The target was a DUF952 domain-containing protein from Hymenobacter.

Target sequence: MLYRIAESADWEQARETGFFASPDLDMDGFIHASERHQILETARRYYQGHEGLMLLEIEEAALAAAGLRVEREWAESRQEYFPHVFAPVPLEAIRRTWPFKATAAGEFQLPEELEGI

Starting antibody Fv, with heavy (HC) and light (LC) chains each numbered sequentially: VH: QVQLQQSGPRLVRPSQTLSLTCAISGDPSSSDPQNLSWIRQSPSRGLEWLGRTATNPYQSNDYAVSVKSRITVNPDTSRNQFTLQLNSVTPEDTALYYCARYSSGGDYYSPHYFDYWGQGTLVTVSS VL: QSALTQPASVSGSPGQSITISCTGTSSKAFLYNLVNWYQQHPDKAPKVLLYETDIRLSGVSSRFSGSKSGNTASLTISGLQAEDQADYHCSSFEPSAPTVFGGGTKLTVL

Predicted complex (target, then binder):
Amino acid sequence: MLYRIAESADWEQARETGFFASPDLDMDGFIHASERHQILETARRYYQGHEGLMLLEIEEAALAAAGLRVEREWAESRQEYFPHVFAPVPLEAIRRTWPFKATAAGEFQLPEELEGI
Amino acid sequence: QVQLQQSGPRLVRPSQTLSLTCAISGDPSSSDPQNLSWIRQSPSRGLEWLGRTATNPYQSNDYAVSVKSRITVNPDTSRNQFTLQLNSVTPEDTALYYCARYSSGGDYYSPHYFDYWGQGTLVTVSS
Amino acid sequence: QSALTQPASVSGSPGQSITISCTGTSSKAFLYNLVNWYQQHPDKAPKVLLYETDIRLSGVSSRFSGSKSGNTASLTISGLQAEDQADYHCSSFEPSAPTVFGGGTKLTVL
Repeated sequence: MLYRIAESADWEQARETGFFASPDLDMDGFIHASERHQILETARRYYQGHEGLMLLEIEEAALAAAGLRVEREWAESRQEYFPHVFAPVPLEAIRRTWPFKATAAGEFQLPEELEGI
Repeated sequence: QVQLQQSGPRLVRPSQTLSLTCAISGDPSSSDPQNLSWIRQSPSRGLEWLGRTATNPYQSNDYAVSVKSRITVNPDTSRNQFTLQLNSVTPEDTALYYCARYSSGGDYYSPHYFDYWGQGTLVTVSS
Repeated sequence: QSALTQPASVSGSPGQSITISCTGTSSKAFLYNLVNWYQQHPDKAPKVLLYETDIRLSGVSSRFSGSKSGNTASLTISGLQAEDQADYHCSSFEPSAPTVFGGGTKLTVL
């Protein structure tokens, strides 16, 4: 499973077009995604003060079945490999979604369904 | 590691086209190979990002407003090269030209910084 | 590309601390820690020192530090050494916008 912290506007547009995309696909040539263990640190580093976020659960096997390219590439700033999706993500590959909000203390928490995985 | 090697003429006459090539070699990783930009540097303007080209069907070209009417950046994936073309040059286009690759972090809100630079090519535009 | 303002030059003596400022017109880059710092020695390409405002690249001396306040990022070099004599550039990044560089600052070590 891959995970994407998404702006709700991009998610709403995906529901209309049938594909999730975001400006990074145009700018960088791929959609940034995370492994489960990378979600909270990504949120802490880059999403402080952001509102209107969704967490998308993407079934990597469904991407592979559709012939879509996924690569794990090194991120020097994070000192680990991150999954990159080199195409729009079809809605059929998006398994579950949750509102993704910081607590009043400014800390993000995973949905209960993902805790203990 | 990724290495960027530049080539092209160092003297170009006014009104002609400046053309520079950037060859990519090194690590066989496909890490961010689409994130090449051209940047120039002059004493009066400092570092100036010029643009990048689309390298896959989901990208569009993005060029600096100051040059967008005159610039083309072309990939040549068969030769692992990128070419800058700047048309109708004037002496104000005299600068040190770099190709550079930027790295993205773990998310698109992460800072993008240029982690690999070519050696630079000083291009003089004069008659 | 003059959205980021740096002093044209600064100078210091060996062992002193100096600070180079980078002031922007948009608070988003500074709110989201989207500012980078590059060092450039004569006849060399720029080399990234700091990203995300204050994070050093691997191998960069702890004498280099970054901070921000409002629309201003700062690079501080403590324990100034002769090899620190170089040009220093800040840059900012926002999604869906072009990268912007500051005008650059020439550091002279006396």

All structures and binding outcomes described here were computed, and none was measured.

## Step 1: HC S60K and LC L31Y

The predicted effect of HC S60K with LC L31Y on binding was strongly positive. In CDR-L1, the leucine had made no steady contact, whereas the larger, polar tyrosine hydrogen-bonded to target E7 and lay against target H50. In CDR-H2, the lysine packed against target D26 and kept a backbone bond to it. The pose also shifted, so neither edit could take sole credit. This design became the parent.

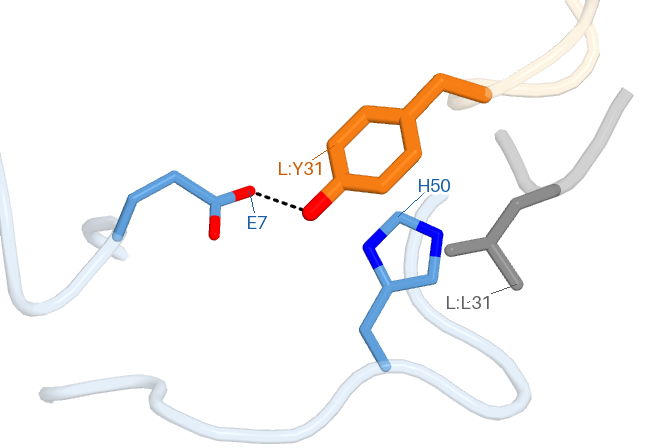
LC L31Y beside target E7 and H50, with the old side chain gray, the new one orange and target residues blue. Dashes in these pictures mark polar contacts in a single prediction; the text follows the consensus of the predictions, so the two can differ.

## Step 2: HC K60R and LC L34F

The HC K60R, LC L34F mutant looked like a setback in the predictions. The arginine added a salt bridge to target D26, and the phenylalanine met target Y46 as the leucine had. Elsewhere, HC H112 and LC P95 lost contact with target M27, which may have outweighed the new charge pair. The parent was kept.

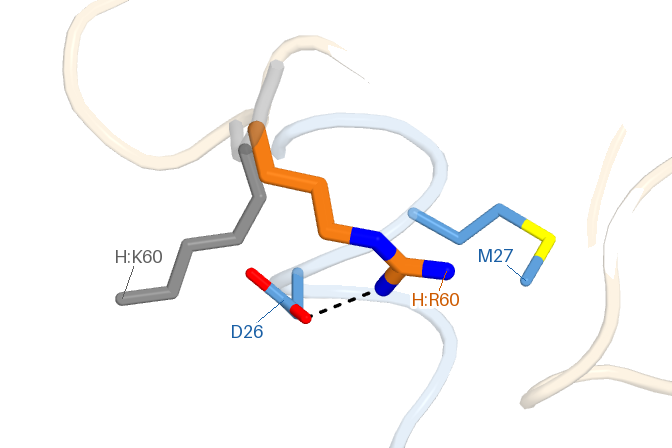
HC K60R with target D26 and M27.

## Step 3: HC R52L and HC G105N

HC R52L and HC G105N rendered the modelled binding weaker. The CDR-H2 arginine had donated a hydrogen bond to the backbone of target M27, which a leucine side chain cannot do. The asparagine in CDR-H3 reached target E73, apparently too little compensation, and both edits were dropped.

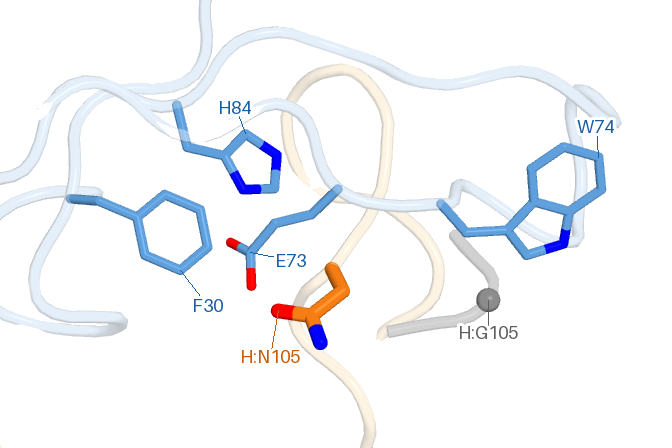
HC G105N with target F30, E73, W74 and H84.

## Step 4: HC Y58G and HC Y109F

This step paired HC Y58G with HC Y109F. Relative to the parent, predicted affinity was sharply lowered. Glycine removed the CDR-H2 ring that had covered a largely nonpolar patch including target L25, A87 and P88. In CDR-H3, phenylalanine lacked the hydroxyl for the tyrosine's hydrogen bonds to target R4 and Y47. Either loss could have mattered, and the parent stood.

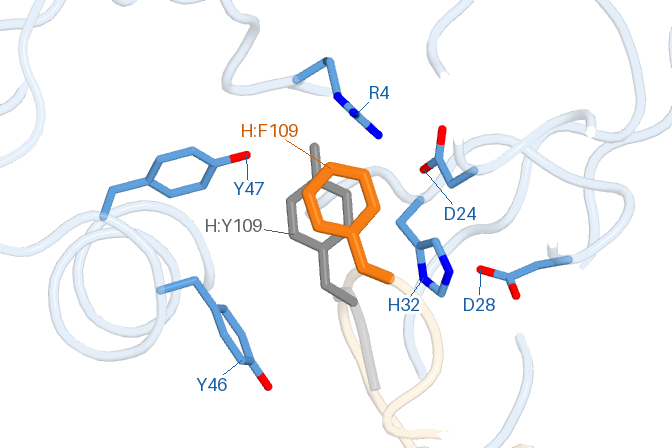
HC Y109F with target R4, D24, H32, Y46 and Y47.

## Step 5: HC G106F and HC P111L

With HC G106F and HC P111L, the binder was expected to bind less avidly. Both CDR-H3 positions had made little or no contact. The phenylalanine now rested on target F30, E73 and H84, and the leucine on target D28. However, HC D107 came away from target Y46 and R78, suggesting that the added bulk disturbed the loop. Neither edit was kept.

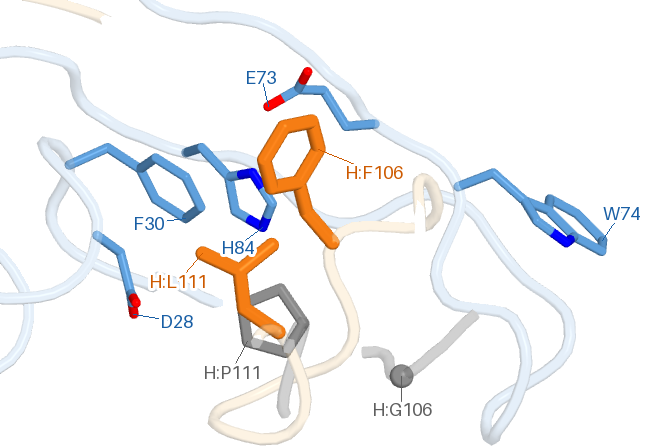
HC G106F and HC P111L with target D28, F30, E73, W74 and H84.

## Step 6: HC Y108S and LC P95S

The computed effect of HC Y108S with LC P95S was negative. The CDR-H3 tyrosine had nestled among target H32, T42, Y46 and Y47 and hydrogen-bonded to target R4, whereas serine only grazed that site. In CDR-L3, the proline's contacts with target P23 and M27 disappeared. The small polar replacements probably left too much surface uncovered, and the parent remained.

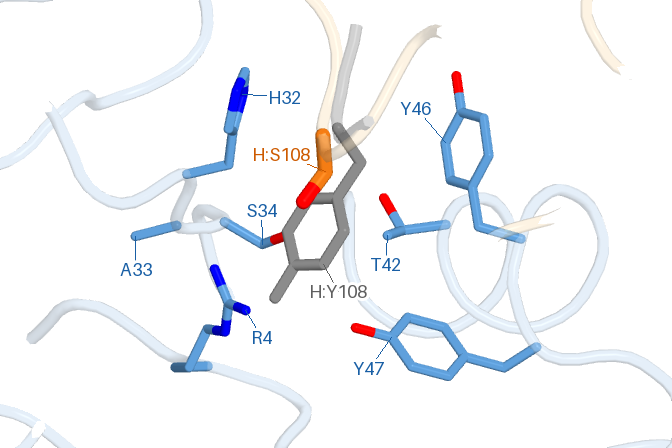
HC Y108S with target R4, H32, T42, Y46 and Y47.

## Step 7: HC Q59V and LC F30R

HC Q59V and LC F30R made the binder more potent in predicted binding. The CDR-L1 phenylalanine had lacked a steady partner, but arginine formed a salt bridge with target E7 and hydrogen-bonded to target H50, a plausible match for this polar patch. In CDR-H2, valine gave up the glutamine's bond to the target M27 backbone and sat against target D26 and D28. The pose moved, and both edits entered the parent.

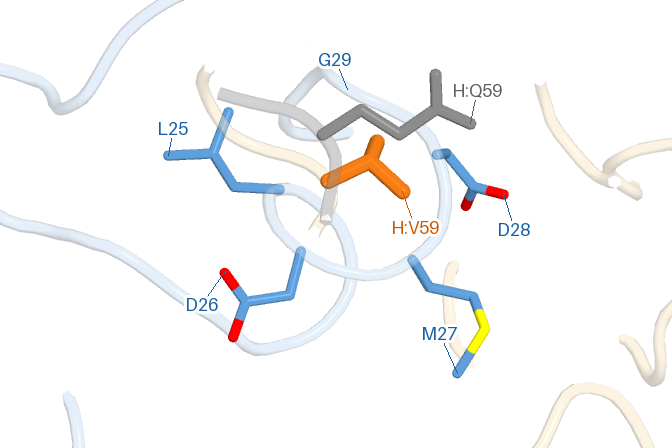
HC Q59V with target residues L25 through G29.

## Step 8: HC P57Q and HC S104N

Next came HC P57Q and HC S104N. Predicted affinity was neither appreciably raised nor lowered. HC position 57, in CDR-H2, had no lasting contact with either side chain. In CDR-H3, asparagine lost the serine's hydrogen bond to target D28, perhaps offset by a new bond from HC N56 to the target G29 backbone. The parent was unchanged.

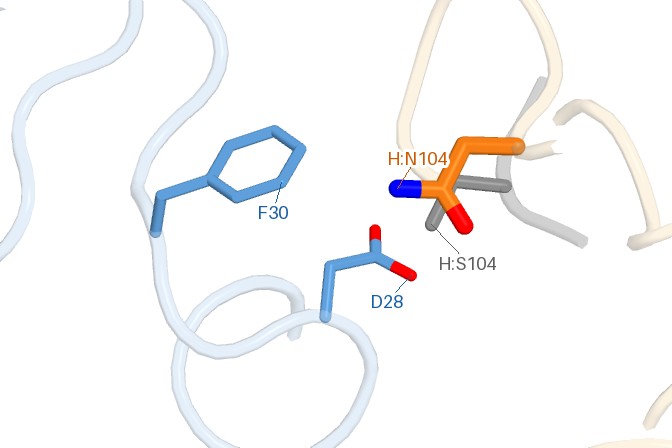
HC S104N with target D28 and F30.

## Step 9: HC V59A and HC S104N

With HC V59A and HC S104N, the binder was predicted to bind more avidly. Alanine shed the valine's packing and merely brushed target D26, while the asparagine this time settled against target D28 and F30. Since HC S104N had brought no gain alongside HC P57Q, the benefit probably depended on the smaller residue at HC position 59, alone or in combination. Both edits were carried forward.

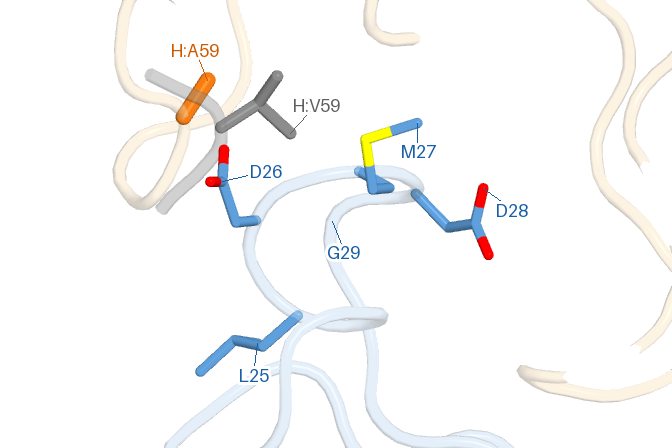
HC V59A with target residues L25 through G29.

## Step 10: HC N104I and HC S110L

The modelled effect of HC N104I with HC S110L was strongly negative. These CDR-H3 positions kept their partners, target D28 and F30 for the first and target Y46 for the second, so local contacts did not explain the result. The cost may have been indirect: the pose shifted, HC R52 lost its salt bridge to target D26, and HC Y102 left target M27. The edits were discarded.

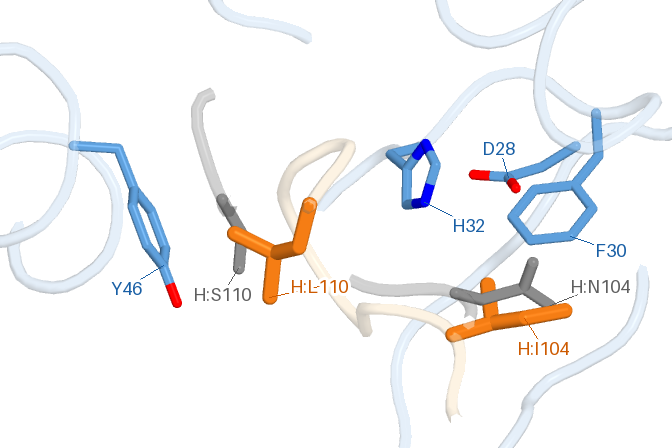
HC N104I and HC S110L with target D28, F30, H32 and Y46.

## Step 11: HC Y109N and LC Y51K

The HC Y109N, LC Y51K mutant looked like a large loss in predicted binding. HC Y109 had hydrogen-bonded to target E7 and lain against target Y47 and H50, but the shorter asparagine scarcely reached the target. In the LC framework, lysine lost most of the tyrosine's contact with target S77. Polar groups apparently could not stand in for these rings, and the parent was retained.

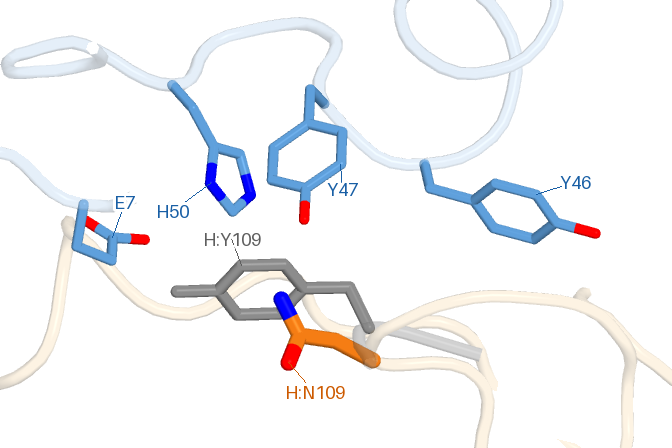
HC Y109N with target E7, Y46, Y47 and H50.

## Step 12: HC Y58F and HC G105R

HC Y58F and HC G105R left computed binding about as strong as before. Phenylalanine covered target L25, A87 and P88 just as tyrosine had, suggesting that the hydroxyl was dispensable here. The arginine kept the glycine's backbone bond to target H32 and added a salt bridge to target D28, while some packing against target M27 and F30 was lost elsewhere. The parent stayed.

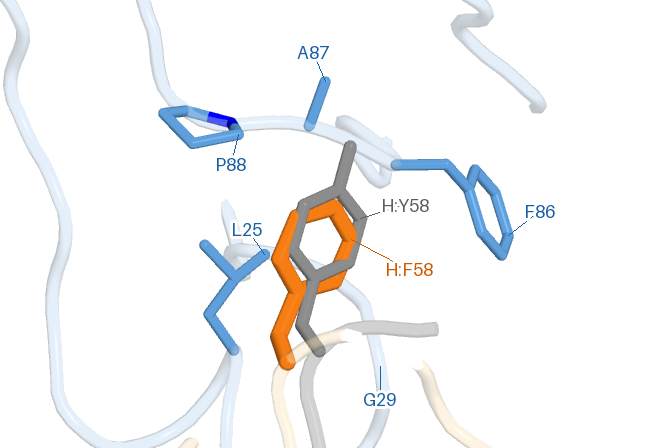
HC Y58F with target L25, G29, F86, A87 and P88.

## Step 13: HC Y58E and HC D107K

Here HC Y58E was combined with HC D107K. Predicted affinity fell far below the parent's. Glutamate, poorly suited to a nonpolar surface, made none of the ring's contacts. The CDR-H3 aspartate had packed against target Y46 and Y47 and hydrogen-bonded to the latter, whereas lysine only skimmed target H32 in an altered pose. Neither edit was adopted.

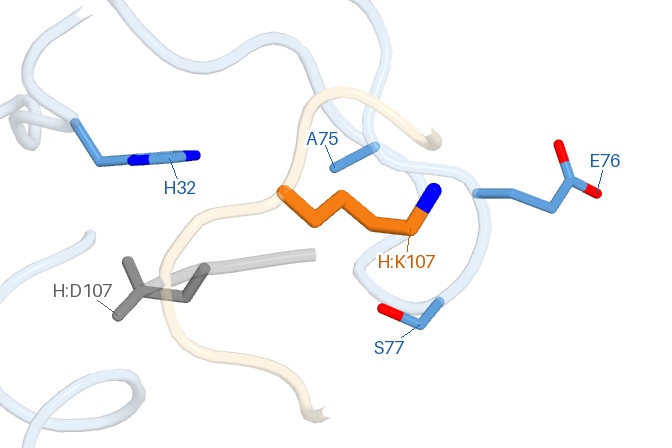
HC D107K with target H32, A75, E76 and S77.

## Step 14: HC D107L and LC A97L

With HC D107L and LC A97L, the binder was expected to bind far less avidly. HC L107 still touched target Y46 but lost the aspartate's hydrogen bond and packing with target Y47. LC position 97, in CDR-L3, remained at the fringe of target M27. The missing polar contact was the likelier cause, though it was not tested alone. The parent was kept.

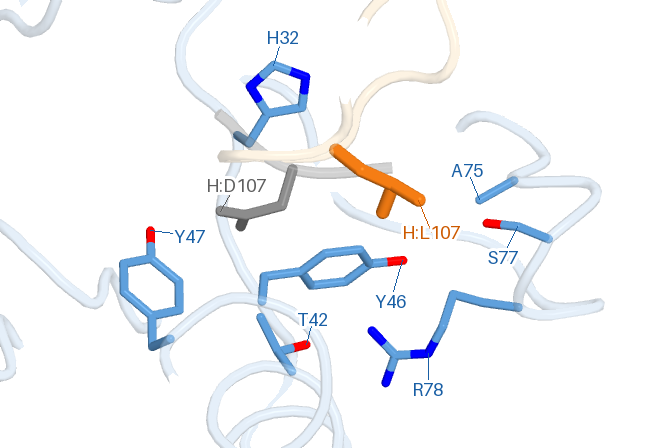
HC D107L with target H32, T42, Y46 and Y47.

## Step 15: HC N104K and LC E52S

The predicted effect of HC N104K with LC E52S was strongly negative. The CDR-L2 glutamate had formed a salt bridge with target R45 and hydrogen bonds with target Y46 and S77, all lost with the short, neutral serine. The lysine left target D28 and F30 to pair with target E73 as the pose shifted. That bridge seemed a poor substitute, and the edits were dropped.

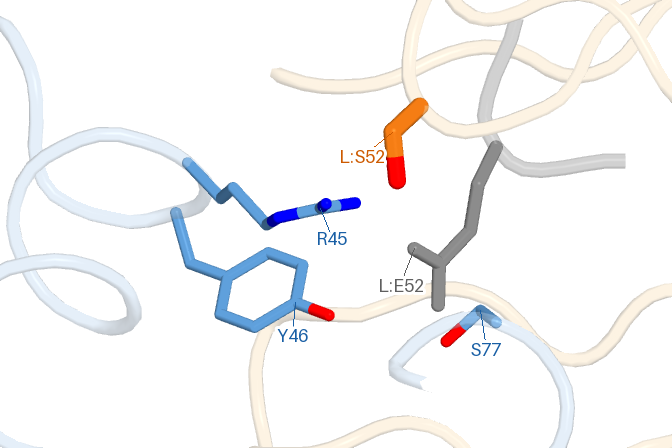
LC E52S with target R45, Y46 and S77.

## Step 16: HC N56S and HC Y109I

The HC N56S, HC Y109I mutant looked much weaker in the predictions. In CDR-H2, serine stayed against target G29 and bonded to the backbone of target L25 instead of D26. Isoleucine packed against target Y46 and Y47 but lost target E7 and H50, suggesting that nonpolar bulk alone did not suffice at HC position 109. The parent remained.

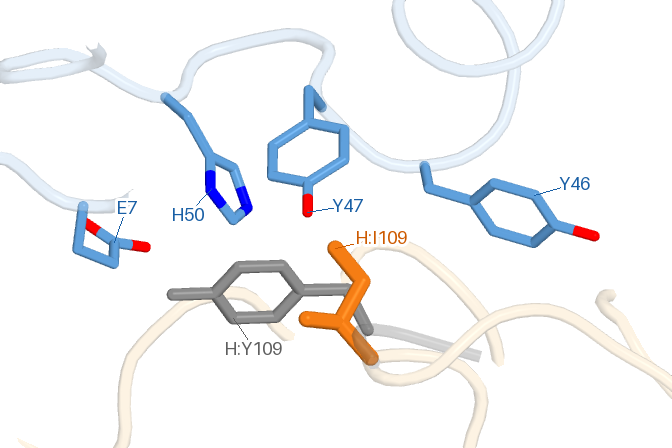
HC Y109I with target E7, Y46, Y47 and H50.

## Step 17: HC Y108E and HC S110N

HC Y108E and HC S110N rendered the binder far less potent in modelled binding. The tyrosine had rested on target P23 and D24, whereas glutamate hydrogen-bonded to target H32 and H84 in a changed pose. The asparagine kept little of the serine's contact with target Y46. HC N56 and HC K60 also lost bonds to target D26, so the new contacts probably came at the expense of established ones. Neither edit was kept.

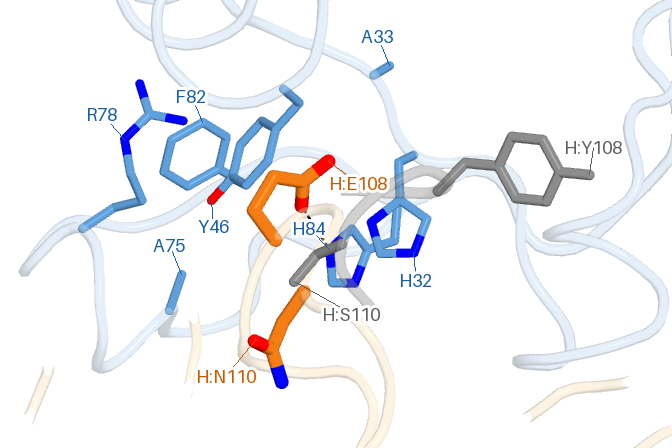
HC Y108E and HC S110N with target H32, Y46, F82 and H84.

## The resulting design

The best design came from step 9 and carried HC V59A after HC Q59V, together with HC S60K, HC S104N, LC F30R and LC L31Y. It was predicted to bind far better than the starting Fv, with a confidently modelled interface.

Final sequence: VH: QVQLQQSGPRLVRPSQTLSLTCAISGDPSSSDPQNLSWIRQSPSRGLEWLGRTATNPYAKNDYAVSVKSRITVNPDTSRNQFTLQLNSVTPEDTALYYCARYSNGGDYYSPHYFDYWGQGTLVTVSS VL: QSALTQPASVSGSPGQSITISCTGTSSKARYYNLVNWYQQHPDKAPKVLLYETDIRLSGVSSRFSGSKSGNTASLTISGLQAEDQADYHCSSFEPSAPTVFGGGTKLTVL

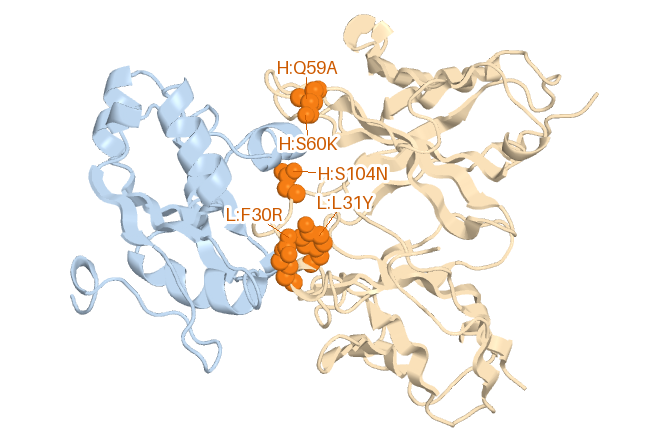
The final complex, with the target pale blue, the binder pale orange and side chains that differ from the start as orange spheres.

Because every edit came paired with another, preferences at single positions remained inferences. Along target residues 23 to 30, the predictions favored a mixed surface: HC R52 paired with target D26, HC Y102 and HC H112 against target M27, and HC Y108 over target P23 and D24. Nearby, they favored an aromatic ring at HC position 58, with or without its hydroxyl, and a small residue at HC position 59 together with HC N104.

Around target residues 45 to 50, they favored side chains that both packed and hydrogen-bonded. HC D107 served target Y47, LC E52 served target R45 and Y46, and HC Y109 spanned target E7, Y47 and H50. Arginine and tyrosine in CDR-L1, replacing nonpolar residues that had made no steady contact, each accompanied a predicted gain.

The predictions disfavored pairs of edits that removed the rings at HC positions 58 and 108, replaced HC R52, HC D107, HC Y109 or LC E52, or enlarged HC G106 or HC S110. A new salt bridge or extra nonpolar contact was no assurance of tighter predicted binding when existing contacts were displaced.